# Designing a helical minibinder against a bacterial DUF3291 protein

The site on this bacterial DUF3291 domain-containing protein posed a problem of mixed chemistry. Its helices presented aromatic and aliphatic side chains, which favor nonpolar partners, while neighboring strands presented lysines, polar side chains and backbone groups, which need partners of suitable charge and geometry. A 77-residue minibinder had to accommodate both. All structures and binding effects described here were computed, and none were measured.

Target sequence: MVVTITSLKLRHLWGYFPLTYLALWVTLQVYKQKGFIKFKNTGFGYDHYTLTAWESEADMKSFSRTGAHVDAMKHAKKLAQEVRILTYKSNALPSWKEVKKLLAEKADRVVTF

Starting binder sequence: MLSIEEKIAAVIVSHMVTHFIQSFVLMVIRERFENNEDYEEEYEELEELFEELFESIWEAQVELLRQLLEELEEEEQ

Here is the predicted structure of the unmutated complex.
Amino acid sequence: MVVTITSLKLRHLWGYFPLTYLALWVTLQVYKQKGFIKFKNTGFGYDHYTLTAWESEADMKSFSRTGAHVDAMKHAKKLAQEVRILTYKSNALPSWKEVKKLLAEKADRVVTF
Amino acid sequence: MLSIEEKIAAVIVSHMVTHFIQSFVLMVIRERFENNEDYEEEYEELEELFEELFESIWEAQVELLRQLLEELEEEEQ
């Protein structure tokens, strides 16, 4: 199982609403994707976290190339001041406490806007 | 009787409102209990329960939205 975790820090608190709207459309696409296992999100205020789980890295990469995901990322850049991403293999889903720790210590990518 | 478009709008608004409430409830639970060693097991069980409930609501809203969008497309053809 391949797990991808993401944190997004909003520029402004009102960005919550457009972020949630974009996430709804991404979720519609993600439930249709081959190899999809799990989608979870959490967060309140500035800091928001997303978790996806996939049967294979190829399935995850196929989703990341979809127009819905690409369009969501374009808009998220306008809303976010920082994004952290980590992808890894695991047989278990992390808790949100573990997600926060992993992204702070081991993120594959850290992007600031 | 609501039109398909009005039903879609209602589902989107309902989702935005319930997602905000769910996020607030989870934030309160986490701030109160996440690092309290006396209640660590109970906290983990409570958090899991609410996450499962909120996930179920989220999945139902997404599925309903999907169905309404499909009906709208069929009506326009």
């Amino acid at each position: 199982m391949v797990v991808t975790i993401t944190s997004l820090k909003l520029r402004h608190l009102w960005g919550y609403f457009p972020l949630t709207y974009l996430a709804l459309w991404v979720t519609l696409q993600v439930y249709k994707q081959k190899g999809f296992i799990k989608f979870k999100n959490t967060g309140f205020g500035y800091d928001h976290y997303t978790l996806t789980a996939w049967e294979s890295e190829a399935d995850m990469k196929s989703f990341s190339r979809t127009g819905a995901h690409v369009d969501a990322m374009k808009h998220a850049k306008k809303l976010a001041q920082e994004v952290r991403i980590l992808t890894y293999k695991s047989n278990a889903l992390p808790s949100w406490k573990e997600v926060k720790k992993l992204l702070a210590e081991k993120a594959d990518r850290v992007v600031t806007f | 009787m609501l039109s398909i478009e009005e039903k879609i709008a209602a589902v989107i608004v309902s989702h935005m409102v319930t997602h905000f409430i769910q996020s607030f409830v989870l934030m309160v639970i986490r701030e109160r209990f996440e690092n309290n060693e006396d209640y660590e097991e109970e906290y983990e069980e409570l958090e899991e329960l609410f996450e499962e409930l909120f996930e179920s609501i989220w999945e139902a809203q997404v599925e309903l939205l999907r169905q309404l969008l499909e009906e709208l497309e069929e009506e326009e053809q």

In the starting model, the binder's first helix ran from the target's Tyr21 and Leu24 past Tyr16 to the loop bearing Phe44. Its second helix met the target's Lys38, Lys40 and Trp96, then continued along Tyr31, Leu28 and Trp25. At each step, a script changed the best binder design so far, and the result was compared with that design.

## 1. Leu65→Tyr

Leu65, in the binder's second helix, rested against the target's Leu24 and Leu28. In silico, Leu65→Tyr lowered affinity for the target, and it was dropped. The variant could not be docked with confidence, so its contacts were unknown. A rigid ring with a polar tip may have fitted poorly between the target's leucines.

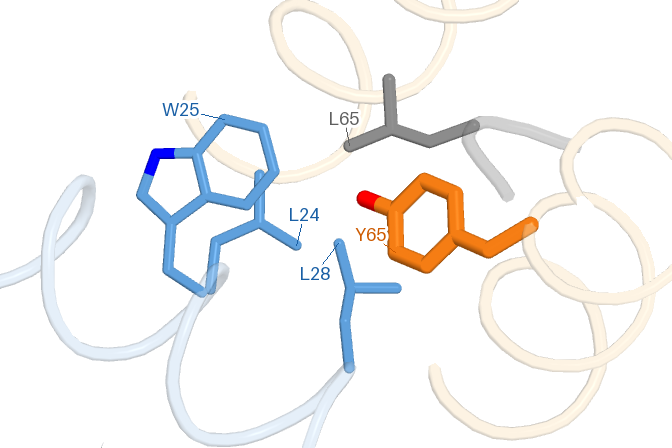
Leu65→Tyr near the target's Leu24, Trp25 and Leu28, with the old side chain gray, the new one orange and target residues blue. Throughout, dashed lines are the polar contacts of just the one model drawn; some don't hold up in repeat predictions, and the text doesn't count them.

## 2. Phe20→Arg

The binder's Phe20, in the first helix, lay against the target's Tyr16 and Phe44 and made a backbone hydrogen bond to Tyr16. Arginine here was a predicted regression from the best design so far and was not kept. No reliable binding geometry emerged. Placing a charge among aromatic rings probably carried a cost in lost hydration.

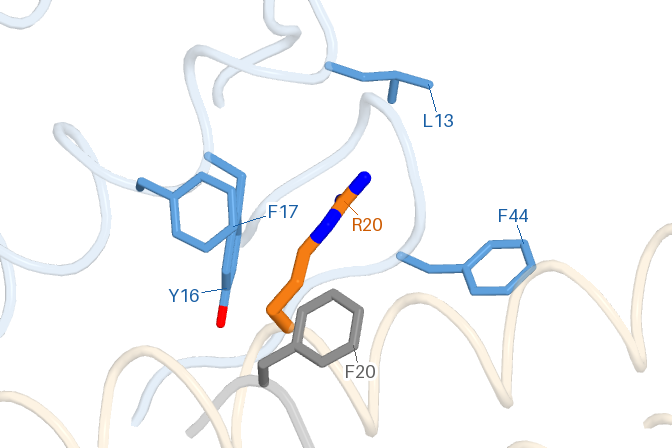
Phe20→Arg with the target's Leu13, Tyr16, Phe17 and Phe44.

## 3. Glu51→Leu

Glu51, in the second helix, formed a salt bridge with the target's Lys40 and a hydrogen bond to its Trp96. By the prediction, Glu51→Leu probably made a worse binder, so it was discarded. The modelled complex was too uncertain to read, but a leucine side chain can form neither interaction and may have left polar target groups unpaired.

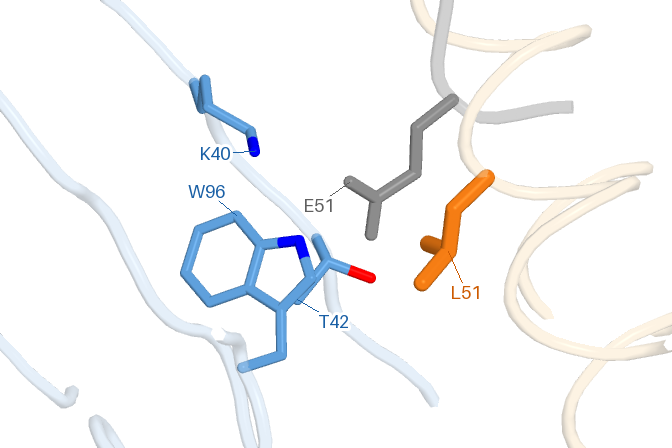
Glu51→Leu with the target's Lys40, Thr42 and Trp96.

## 4. Ile12→Tyr + Asn35→Tyr

Both positions belonged to the first helix, where Ile12 leaned on the target's Tyr21 and Asn35 only grazed its Lys97. In silico, the pair weakened binding and was set aside. The binder had no dependable placement. Tyrosine may have crowded the contact at position 12, but the loss could not be assigned to either change alone.

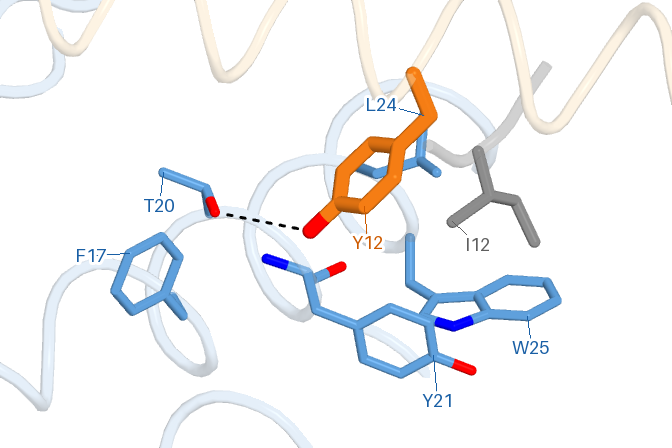
Ile12→Tyr with the target's Phe17, Thr20, Tyr21, Leu24 and Trp25.

## 5. Met16→Ile + Phe20→Arg

In the binder's first helix, Met16 touched the target's Phe17, and Phe20 sat against its Tyr16 and Phe44. Together, the changes were a computed step down from the best design so far, and neither was retained. Again the arrangement of the complex was uncertain. Arg20 had already been unfavorable alone, so Ile16 evidently did not rescue it, and isoleucine's own effect remained unknown.

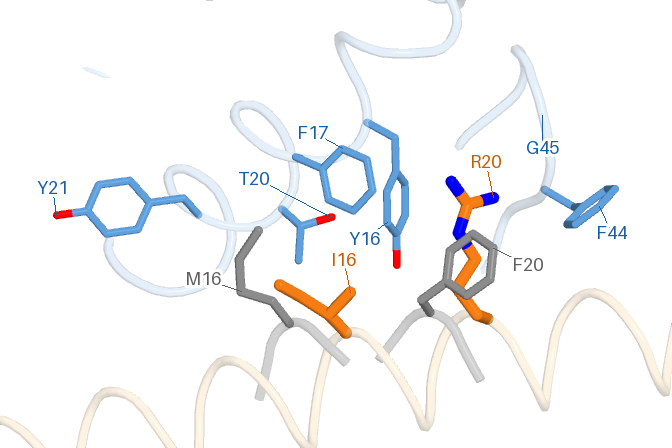
Met16→Ile + Phe20→Arg with the target's Tyr16, Phe17, Thr20, Tyr21 and Phe44.

## 6. Glu34→Asp

Glu34, late in the first helix, made only marginal contact with the target's Lys97 and Lys100. The model rated Glu34→Asp a probably poorer binder, and it was dropped. There was no trustworthy structure to explain why. Aspartate keeps the charge but has a shorter reach and favors helices less, and either property could have mattered.

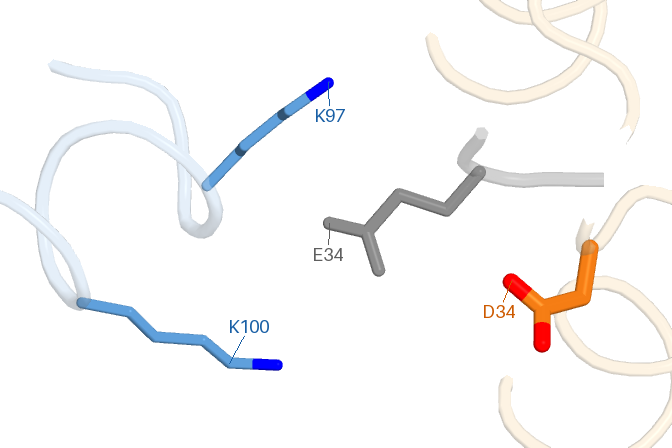
Glu34→Asp, laid onto the earlier design's pose, with the target's Lys97 and Lys100.

## 7. Arg66→Val

Arg66, in the second helix, just brushed the target's Leu28. In silico, Arg66→Val reduced affinity, so arginine stayed. The variant's contacts could not be established. Arginine's length or polar tip may have mattered more than its light contact suggested, and valine is also a weaker helix former.

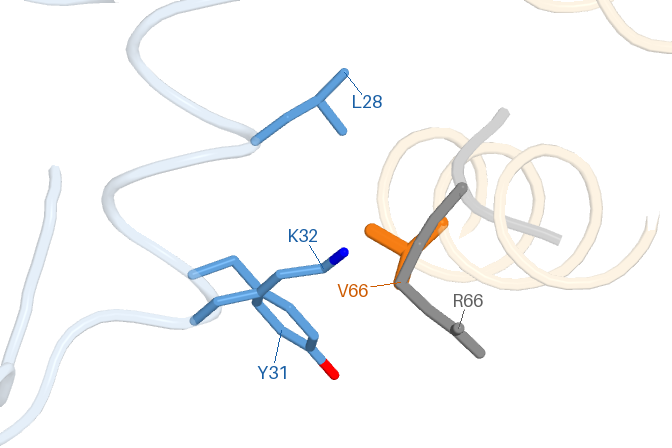
Arg66→Val with the target's Leu28, Tyr31 and Lys32.

## 8. Ile12→Arg

This change replaced Ile12, the first-helix partner of the target's Tyr21, on its own. It was a predicted setback relative to the best design so far and was rejected. No convincing complex formed in the model. Taken with step 4, the result suggested that a compact nonpolar side chain suited this spot better than a large one with a polar end.

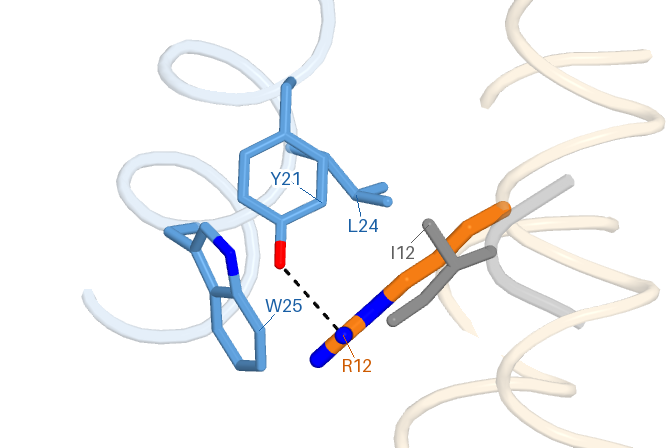
Ile12→Arg with the target's Tyr21, Leu24 and Trp25.

## 9. Arg66→Pro

The binder's Arg66 still lay at the fringe of the target's Leu28. According to the calculation, Arg66→Pro probably gave a worse binder, and it was not adopted. Its position on the target was unresolved. Besides removing arginine's long side chain, proline eliminates a backbone hydrogen-bond donor and may have distorted the second helix.

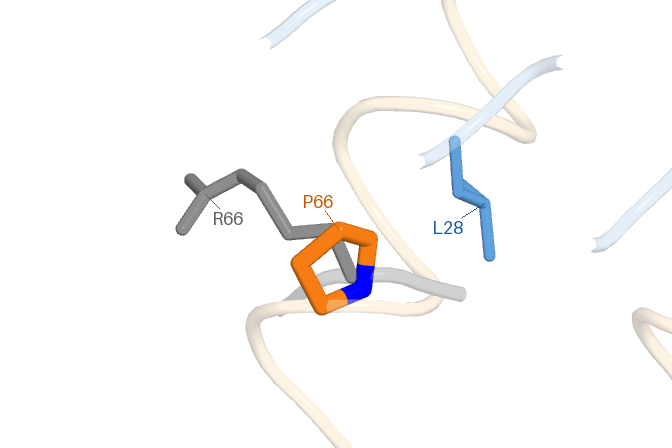
Arg66→Pro beside the target's Leu28.

## 10. Glu51→Ser

This change removed the second-helix carboxylate that paired with the target's Lys40 and hydrogen-bonded to its Trp96. In silico, Glu51→Ser raised affinity greatly, and the variant became the best design so far.

Ser51 gave up the salt bridge but hydrogen-bonded to both the target's Trp96 and the backbone of its Asn41, while also nestling against Trp96. The first helix adjusted too. The binder's Gln22 gained a hydrogen bond to the target's Asn41 backbone, and Ser23 gained one to the target's Tyr16, while His19 lost its bonds to those residues. A small polar side chain probably let the helix sit close to the strand in a way that neither glutamate nor leucine allowed.

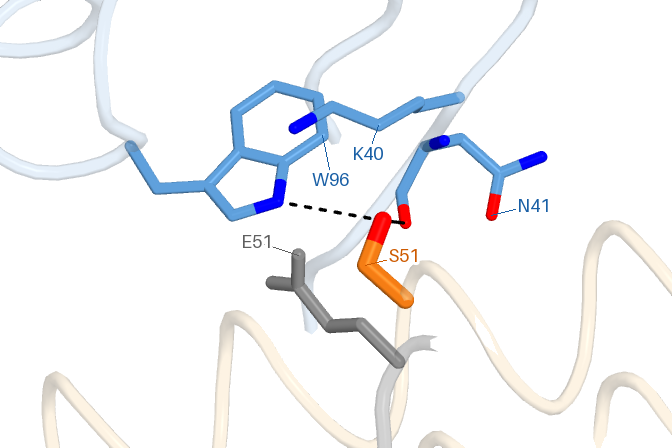
Glu51→Ser with the target's Lys40, Asn41 and Trp96.

## 11. Arg66→Leu

In the Ser51 design, the binder's Arg66 lay along the target's Lys32. Leucine was a large predicted regression from the best design so far and was discarded.

Leu66 touched both Leu28 and Lys32 of the target, so the local contacts did not explain the loss. Elsewhere, the binder's Leu65 left the target's Trp25, and hydrogen bonding to the target's Tyr16 shifted from Ser23 back to His19. With valine and proline also unfavorable, position 66 seemed to prefer a long side chain with a polar tip.

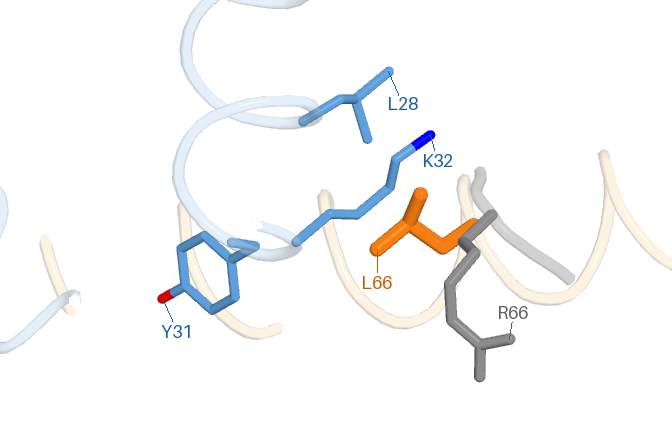
Arg66→Leu with the target's Leu28, Tyr31 and Lys32.

## 12. Ser51→Ala

The binder's Ser51 was hydrogen-bonded to the target's Trp96 and Asn41 backbone, and alanine differs from serine only in lacking the hydroxyl. By the prediction, Ser51→Ala probably made a far worse binder, so serine was retained.

Ala51 still touched Trp96 but lost the hydrogen bonds, and the binder's Met16 slipped away from the target's Thr20 and Tyr21. Small size alone therefore appeared insufficient. Of the four residues examined here, only serine was both small and able to hydrogen-bond.

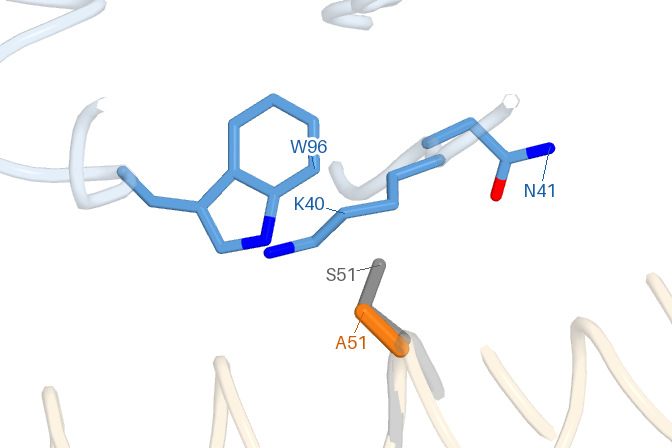
Ser51→Ala with the target's Lys40, Asn41 and Trp96.

## 13. Leu69→Asp

Leu69, late in the second helix, only skimmed the target's Trp25 and Leu28. In silico, Leu69→Asp cut affinity sharply, and it was dropped.

Asp69 held no lasting contact with the target. The binder's Leu65 also lost the target's Trp25, Ile12 lost its Tyr21, and Ser23 lost its hydrogen bond to Tyr16. A charge beside this nonpolar patch, perhaps combined with a less stable helix, may have loosened that end of the interface.

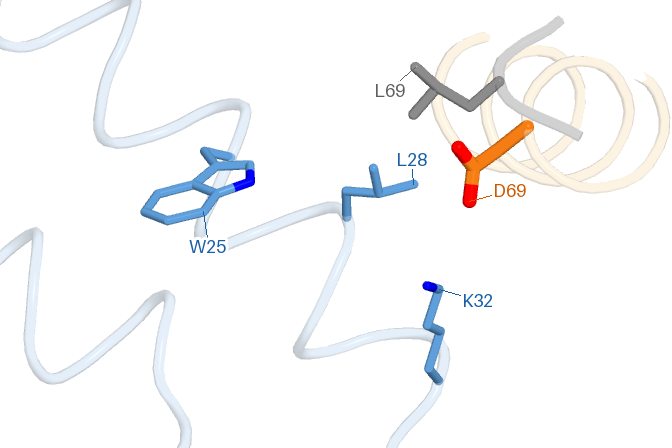
Leu69→Asp with the target's Trp25, Leu28 and Lys32.

## 14. Val62→Met

Val62, in the second helix, sat against the target's Thr27, Leu28 and Tyr31. Methionine was a predicted improvement on the best design so far and was carried forward alongside Ser51.

Met62 touched the same residues, which suggested a better fit from its longer, flexible side chain. The binder's Leu65 moved from the target's Leu24 and Trp25 onto Leu28, and Arg66 gained a hydrogen bond to the backbone of that same leucine. The binder's Ser23 lost its bond to the target's Tyr16.

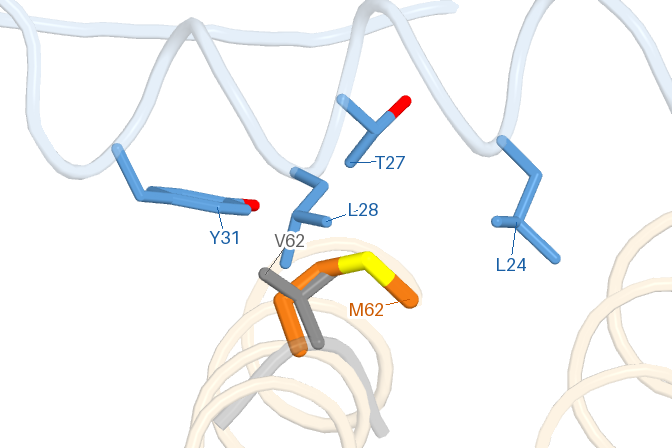
Val62→Met with the target's Leu24, Thr27, Leu28 and Tyr31.

## 15. Glu74→Lys

Glu74, near the end of the second helix, had no persistent contact with the target. The model rated Glu74→Lys as probably neutral, and the Ser51 + Met62 design remained the reference. Lys74 also stayed clear of the target, which likely explained why reversing the charge mattered so little.

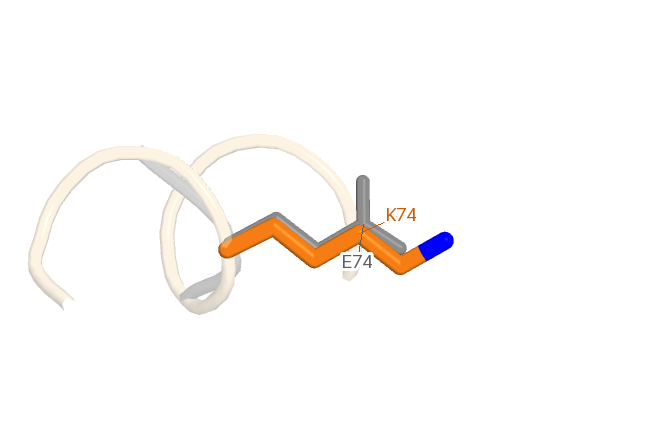
Glu74→Lys, with no target residue close enough to be drawn.

## 16. His19→Gln + Trp58→Val

His19, in the first helix, touched the target's Thr20 and made a backbone hydrogen bond to its Tyr16. Trp58, in the second helix, lay on the target's Phe39 and Asn41. In silico, the pair raised affinity, and both changes were kept.

Gln19 preserved histidine's contacts and added a hydrogen bond to the target's Asn41, whereas Val58 only grazed its Thr27, Tyr31 and Phe39. The binder's Glu55 settled against the target's Lys40 but lost a backbone hydrogen bond to Tyr31. Ser51 lost contact with that lysine, and Ser23 with the target's Tyr16. The new amide bond partner, relief of crowding around Asn41, or both may have helped, but neither change was tested alone.

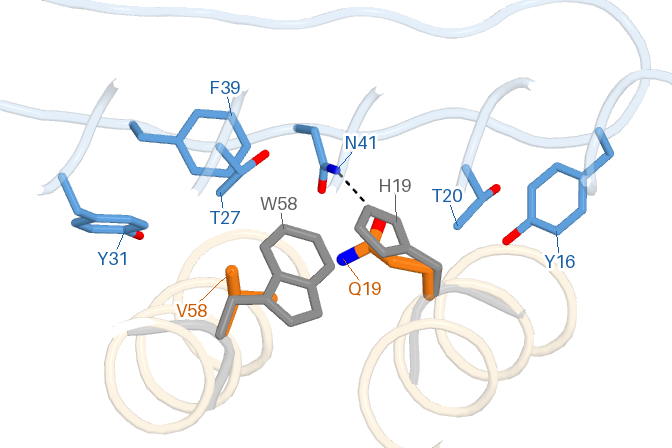
His19→Gln + Trp58→Val with the target's Tyr16, Thr20, Thr27, Tyr31, Phe39 and Asn41.

## The final design and what the target favors

The best design overall carried His19→Gln + Glu51→Ser + Trp58→Val + Val62→Met. It was predicted to bind far better than the start, with a confidently modelled interface.

Final binder sequence: MLSIEEKIAAVIVSHMVTQFIQSFVLMVIRERFENNEDYEEEYEELEELFSELFESIVEAQMELLRQLLEELEEEEQ

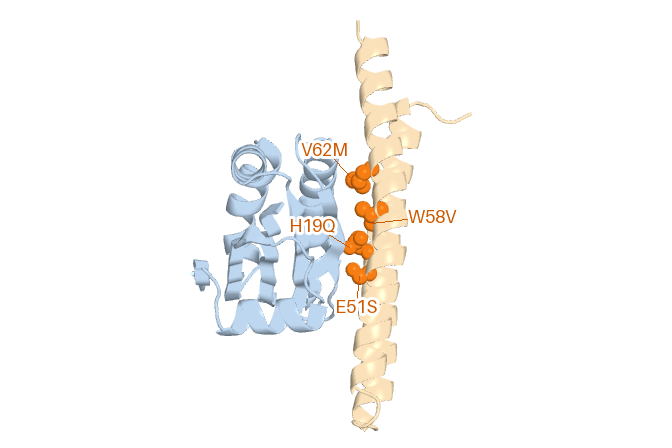
The whole final complex, with the target pale blue, the binder pale orange and the side chains that differ from the start as orange spheres.

At the target's strands, the predictions favored compact or flexible hydrogen-bonding partners. The clearest case was the hydroxyl of the binder's Ser51, between the target's Asn41 backbone and Trp96. The binder's Gln19 and Gln22 also bonded to Asn41, although the evidence for Gln19 was inseparable from that for Val58. Around them, the binder's Glu47, Glu48, Glu52 and Glu55 formed salt bridges with the target's Lys38, Lys40 and Lys100, though these glutamates were never varied.

Along the target's helices, the predictions favored nonpolar side chains of fitting shape. The binder's Ile12 met the target's Tyr21, Leu24 and Trp25, its Phe20 met Tyr16, its Met62 met Thr27, Leu28 and Tyr31, and its Leu65 met Trp25 and Leu28. Arginine was preferred at binder position 66, beside the target's Lys32.

The changes to avoid, by these predictions, were arginine at binder positions 12 and 20, aspartate at 34 and 69, tyrosine at 65, and the nonpolar replacements tried at 51 and 66. Even lightly touching positions proved sensitive in the models, and only the distant position 74 appeared indifferent to its change.